# Fitting an antibody to a MaoC-like domain

How does an antibody hold a surface where oily side chains, exposed backbone and charges of both signs lie side by side? That was the problem posed by a patch of helix and loops on a MaoC-like domain-containing protein from Alcaligenaceae. Covering nonpolar surface generally pays, but a polar group that loses its water needs a new partner. Every structure and binding effect we will discuss was computed, and none was measured.

Here was the target: MRNTMTQRLEEVSMRVTQADIDIYAELTDDFNPLHVDPAFAATTPMGGTIAHGTLSVNLIWQSLARSLGAAALARIDLDIRFLKPLFAGGAITAGGQPDAAEPDRYEVWVKGADGATLIAGHARLAPITD

And here was the starting antibody Fv: VH: EVQLVQSGAEVKKPGSSVKVSCKASGGTSSRVAYSWVRQAPGQGLEWMGVIFPYYDVINYAQKFQGRVTITADESTSTAYMELSSLRSEDTAVYYCARNDSNKSAATYWGQGTLVTVSS VL: NFMLTQPHSVSESPGKTVTISCTRSSGSIGYSRIQWYQQRPGSAPTTVIYEDSKRLSGVPDRFSGSIDSSSNSASLTISGLKTEDEADYYCQSGDPSSTDRVFGGGTKLTVL

The two are predicted to dock like this:
Amino acid sequence: MRNTMTQRLEEVSMRVTQADIDIYAELTDDFNPLHVDPAFAATTPMGGTIAHGTLSVNLIWQSLARSLGAAALARIDLDIRFLKPLFAGGAITAGGQPDAAEPDRYEVWVKGADGATLIAGHARLAPITD
Amino acid sequence: EVQLVQSGAEVKKPGSSVKVSCKASGGTSSRVAYSWVRQAPGQGLEWMGVIFPYYDVINYAQKFQGRVTITADESTSTAYMELSSLRSEDTAVYYCARNDSNKSAATYWGQGTLVTVSS
Amino acid sequence: NFMLTQPHSVSESPGKTVTISCTRSSGSIGYSRIQWYQQRPGSAPTTVIYEDSKRLSGVPDRFSGSIDSSSNSASLTISGLKTEDEADYYCQSGDPSSTDRVFGGGTKLTVL
């Protein structure tokens, strides 16, 4: 988790289907029709259903957990922004790398199959006290 | 099989209004959206707006905001588009389109209604 | 506040393949799902492609849709051209800053 701060985070990938989104809606009790109703989503500027933003954020947490260990997650402050929606059927990859200017944080991202960035931000690891 | 049948052609004077109807027959879904699209003679397609009665959602193209009103009567499976303050530039064929339930595509198109605006 | 630019016309011989482009002027092509419509002379439009690449039921599999992020465009490809494919073709996308749906200018396909 650390004397290799020059290493990229282990990547985590997923293809997110409508079935996956429907399951996530049940888990989170978030049934906004933009996520679960294709006929409704077609009337919006999106033109199709999109995944819940937190579904994609979970992949960043998985990348951090695999790279730094699960215990480290309690010390991580994640600050991200949503740049583009993830349409149903899309593939995403979460990853990150050490921030060149800041030794205690990672740049983190979620990217689509075409390389477009859907989520970008930073994960700051608080120092261990005792 | 769903069919969309629109009201007949109309000739209107400038400054008046027109209301075009679009009746769906066959099929039984309540979760459908009706879209309105027009086409001036020799020109391309132009989106006017959409209504999704189940969600109580209506969206209008910015160009027509304030002049267009889209409504639906679910009991008769009929959508309506009313365009007010008519000008000669509003001469066009007006189409309605509807999706199937739980499908994002406009599966069915009406035959079109010619509205001619002339003095 | 964006436009979808299509070639005014394209032509090709029966049995050949044609591709009709649809280029977005501002913002990403990936901001909204793309639909494609066919309109034969004297007829109402029909939907052929929705959600970028899905064919409507009954549309032959020789019709396909695709997205190219590097050129910020969508494409409709028709292989094995038939004379009945002669029609106008329109793409459509959404404006993420408004509720508007926007059509491309249309492409007249001539099958010679």

Residues are numbered sequentially along each chain, not by an antibody scheme. Each variant was built on the running best and compared with it.

## 1. Heavy-chain V50T and Y55L

If tested, heavy-chain V50T with Y55L was expected to come out far behind the running best, our starting design. Both positions lay in CDR-H2. Heavy-chain V50 had rested on target T43, while Y55 had lain against target P33, D37 and F40 and hydrogen-bonded to D37. The variant could not be placed reliably on the target. Leucine cannot make that hydrogen bond, but with two changes at once, neither could be singled out. Both were dropped.

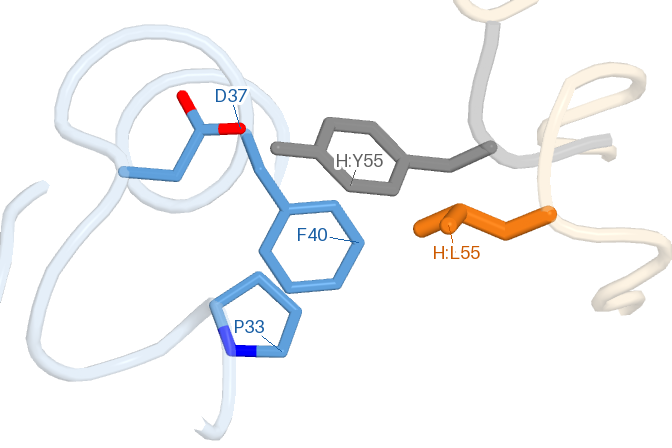
Heavy-chain Y55L, with the old side chain in gray, the new one in orange, and target P33, D37 and F40 in blue. Only one of the repeated predictions is pictured each time, with dashes for its possible hydrogen bonds; the discussion ignores those that don't recur across predictions.

## 2. Light-chain Y31M and R101L

The predicted effect of light-chain Y31M and R101L on binding was positive. In CDR-L1, the tyrosine had only grazed target P45, M46, K84 and F87, whereas methionine settled against K84 and P85. Perhaps a flexible, nonpolar chain fitted the lysine stem and proline ring better. In CDR-L3, leucine skimmed the target much as arginine had. Light-chain S32 lost its hydrogen bond to the target M46 backbone, yet the pair gained overall, and both changes were carried forward.

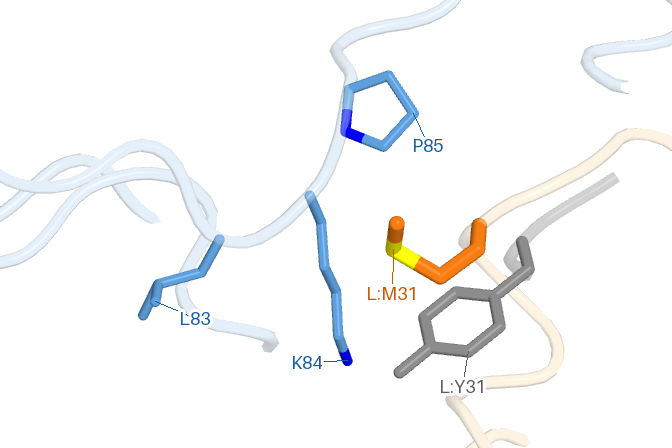
Light-chain Y31M beside target L83, K84 and P85.

## 3. Heavy-chain Y55L

For heavy-chain Y55L alone, the computed verdict was severely detrimental. Again no trustworthy pose emerged, and this time a single change was responsible. Tyrosine had offered a broad ring to target P33 and F40 and a hydrogen bond to D37, so we can infer that being hydrophobic was not enough here. The tyrosine stayed.

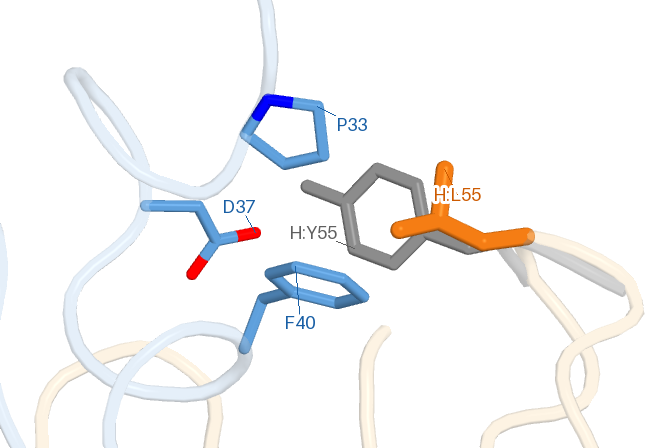
Heavy-chain Y55L, laid onto the earlier design's pose, near target P33, D37 and F40.

## 4. Light-chain L101S

With light-chain L101S, the binder was predicted to perform about like the running best. Leucine had only brushed target T44 and P45, and serine made no lasting contact. In this design there was apparently little to lose by shortening the side chain. Leucine was retained.

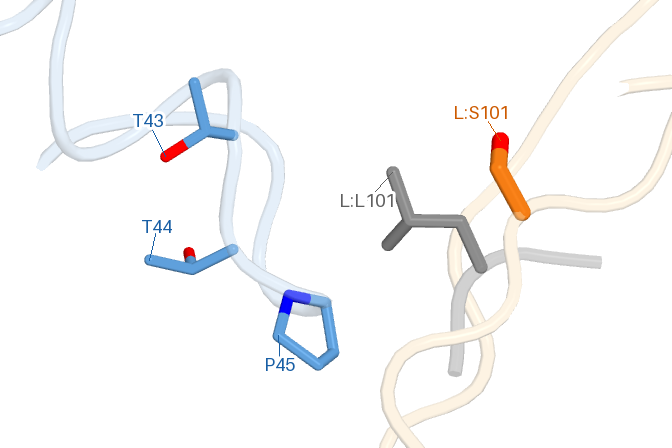
Light-chain L101S near target T43, T44 and P45.

## 5. Heavy-chain S101L

Modelled binding after heavy-chain S101L was far weaker. This CDR-H3 serine had scarcely reached target A39, yet with leucine there was no dependable pose. So faint a contact does not explain the loss, although the loop may have needed a small or polar residue. Serine was kept.

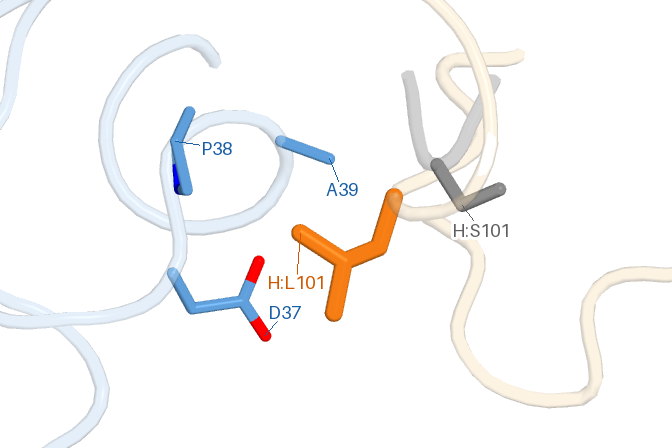
Heavy-chain S101L beside target D37, P38 and A39.

## 6. Heavy-chain Y55R and light-chain E51P

Put to a test, heavy-chain Y55R with light-chain E51P was expected to finish far behind the running best. No convincing complex was found. Arginine might seem a natural partner for target D37, but it lacks the aromatic ring that had met P33 and F40. In CDR-L2, the glutamate had lightly touched target G47 and G48, and proline may have strained that loop. Either change could have done the damage, and neither was kept.

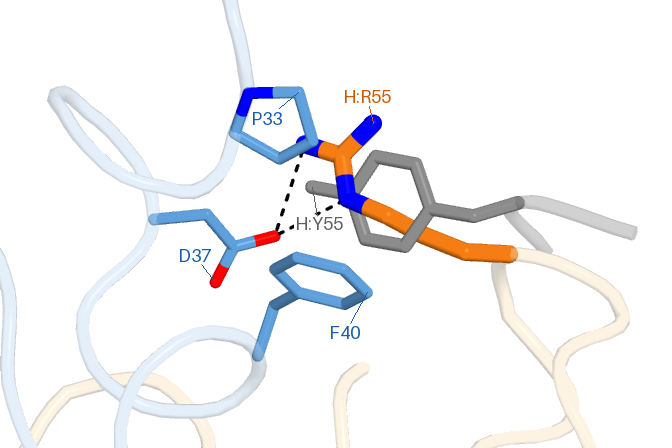
Heavy-chain Y55R with target P33, D37 and F40.

## 7. Light-chain P96L

Light-chain P96L had a positive effect on computed binding. In CDR-L3, proline had rested on target M46, and leucine covered both P45 and M46. The likely reason for the gain was reach, with a longer hydrocarbon side chain burying more of this nonpolar stretch. The change joined the running best.

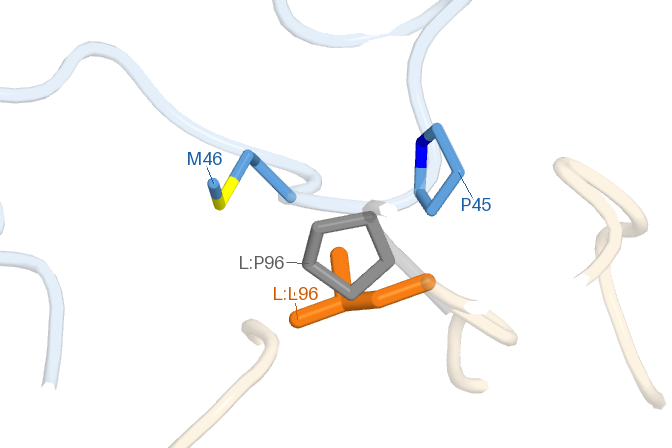
Light-chain P96L beside target P45 and M46.

## 8. Heavy-chain N102D and light-chain G30D

The variant with heavy-chain N102D and light-chain G30D was predicted to be beneficial. In CDR-L1, glycine had hardly met target F87, whereas aspartate lay against target K84 and formed a salt bridge, though it also approached the like charge of target D114. In CDR-H3, the asparagine had grazed target P38, and its replacement held no steady contact.

Elsewhere, heavy-chain S101 gained a hydrogen bond to target D37, and light-chain L101 settled onto target T43. The salt bridge is the tempting explanation, but the heavy-chain change may have helped indirectly. Both were carried forward.

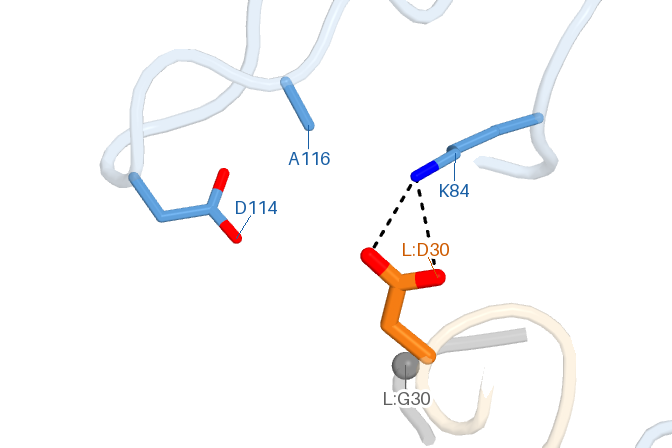
Light-chain G30D among target K84, D114 and A116.

## 9. Heavy-chain V50L and light-chain L101Y

With heavy-chain V50L and light-chain L101Y, the modelled binder greatly underperformed the running best. Both old side chains had leaned on target T43. The new leucine still did, while tyrosine lay against target T44 and hydrogen-bonded to the A42 backbone.

Other contacts appeared with target T43, M46 and G47, but heavy-chain S101 lost its bond to target D37. Notice that new contacts did not guarantee a better design. Extra bulk around target T43 may have shifted the fit, and both changes were discarded.

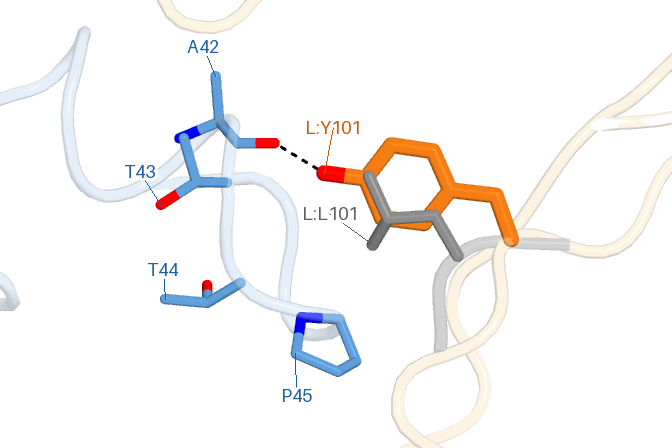
Light-chain L101Y alongside target A42, T43, T44 and P45.

## 10. Light-chain M31Y and L101R

After light-chain M31Y and L101R, predicted binding was much weaker. These changes restored the starting residues. Tyrosine met target K84 but not P85, and arginine traded contact with target T43 for a hydrogen bond to the T44 backbone. Light-chain S32 regained its bond to target M46, but light-chain D30 lost its hold on target K84, salt bridge included. That suggested the methionine and leucine, as a pair, helped position their neighbours. Both stayed.

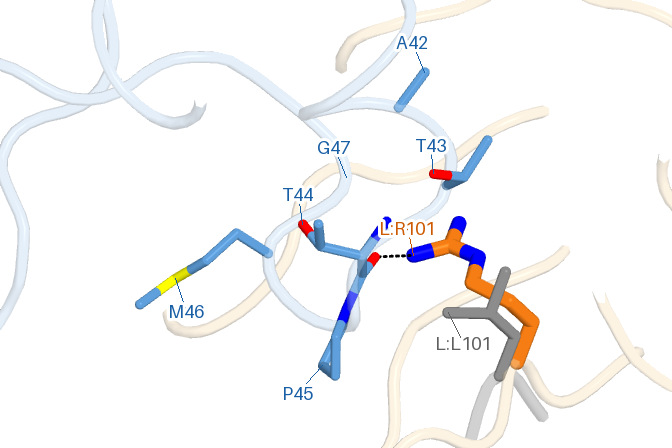
Light-chain L101R along the target stretch from A42 to G47.

## 11. Light-chain S32M

If tested, light-chain S32M was expected to come out roughly level with the running best. This CDR-L1 serine had hydrogen-bonded to the backbone of target P45, and methionine instead lay against target M46. A polar contact seemed to have been exchanged for a nonpolar one of similar worth. Serine remained.

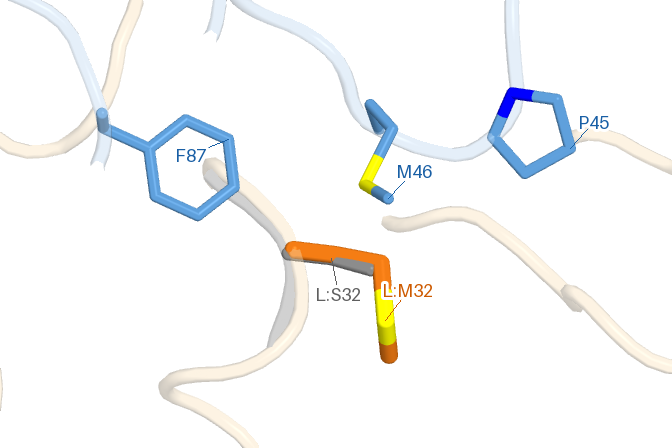
Light-chain S32M near target P45, M46 and F87.

## 12. Heavy-chain F52L and N99I

The computed effect of heavy-chain F52L and N99I on binding was negative. Leucine in CDR-H2 still met target F40, and isoleucine in CDR-H3 still met target A39, but light-chain L101 came away from target T43. Leucine may have matched the target's aromatic ring less well than phenylalanine, though these similar contacts did not settle the cause. Neither change was adopted.

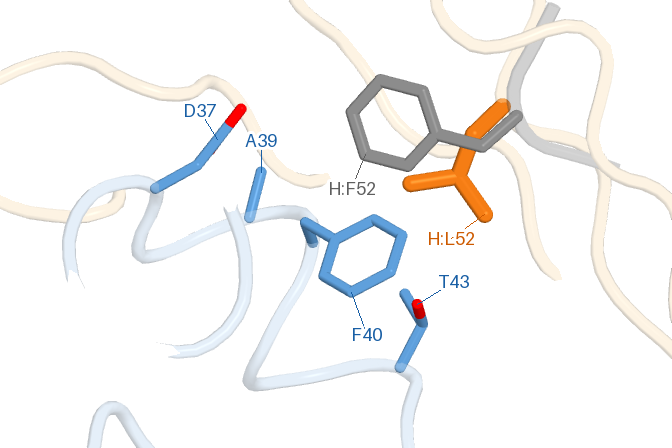
Heavy-chain F52L with target D37, A39, F40 and T43.

## 13. Light-chain R33G and D100I

For light-chain R33G with D100I, the predicted verdict was detrimental. The CDR-L1 arginine had lain across target G47 and F87 while its backbone hydrogen-bonded to that of M46. Glycine gave up that packing and bonded to the target P45 backbone instead. In CDR-L3, isoleucine merely brushed target P45, as aspartate had.

Among other shifts, heavy-chain R31 gained a salt bridge to target D37, while light-chain M31 left target K84 and P85. A more flexible CDR-L1 may have slipped, although the glycine was never tried alone. Both changes were dropped.

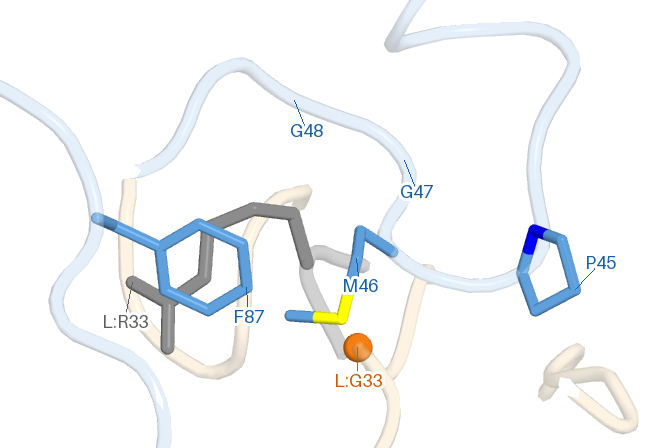
Light-chain R33G beside target P45, M46, G47, G48 and F87.

## 14. Heavy-chain F52I and light-chain S32A

Binding after heavy-chain F52I and light-chain S32A was computed to be far weaker. Isoleucine kept contact with target F40, and alanine exchanged serine's bond to the target P45 backbone for contact with M46. Heavy-chain S101 also lost its bond to target D37.

Light-chain S32 had already proved replaceable by methionine, whereas both variants lacking heavy-chain F52 fell behind. Suspicion therefore fell on the missing ring, though no variant isolated it. The running best stood.

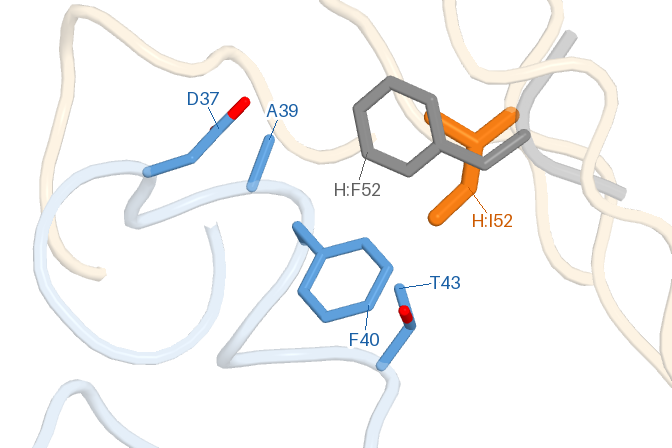
Heavy-chain F52I with target D37, A39, F40 and T43.

## The resulting design and its lessons

The overall best was variant 8, predicted to be far better than the start. It carried heavy-chain N102D and light-chain G30D, Y31M, P96L and R101L, and its interface was modelled with confidence.

Here was its sequence: VH: EVQLVQSGAEVKKPGSSVKVSCKASGGTSSRVAYSWVRQAPGQGLEWMGVIFPYYDVINYAQKFQGRVTITADESTSTAYMELSSLRSEDTAVYYCARNDSDKSAATYWGQGTLVTVSS VL: NFMLTQPHSVSESPGKTVTISCTRSSGSIDMSRIQWYQQRPGSAPTTVIYEDSKRLSGVPDRFSGSIDSSSNSASLTISGLKTEDEADYYCQSGDLSSTDLVFGGGTKLTVL

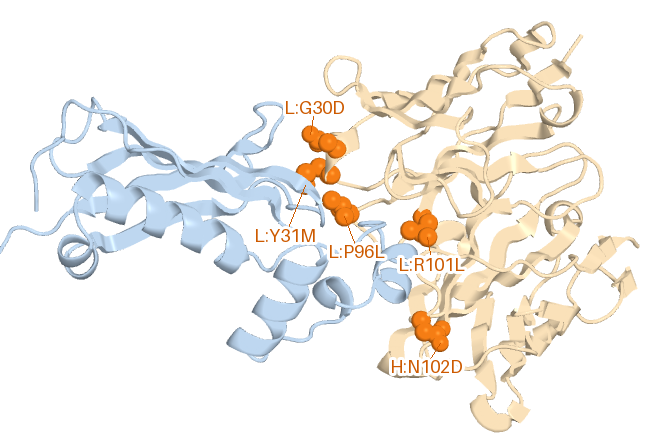
The whole final complex, with the target in pale blue, the binder in pale orange, and side chains that differ from the start as orange spheres.

So what did this target want? Around target P33, D37 and F40, the predictions favored aromatic rings with hydrogen bonds to the aspartate. That meant tyrosine at heavy-chain 55, probably phenylalanine at heavy-chain 52, and a small, polar serine at heavy-chain 101.

Along target P45 to G47, they favored leucine at light-chain 96 and, less certainly, arginine at light-chain 33. By target K84 and P85, they favored aspartate at light-chain 30 and methionine at light-chain 31, though each arrived with a second change. Light-chain 32 accepted serine or methionine, and light-chain 101 tolerated serine in an earlier design.

The predictions argued against leucine at heavy-chain 55 or 101 and, from paired changes, against extra bulk around target T43 or glycine at light-chain 33. Overall, they favored preserving the heavy-chain rings and hydrogen bonds while fitting the light-chain loops more closely to the target.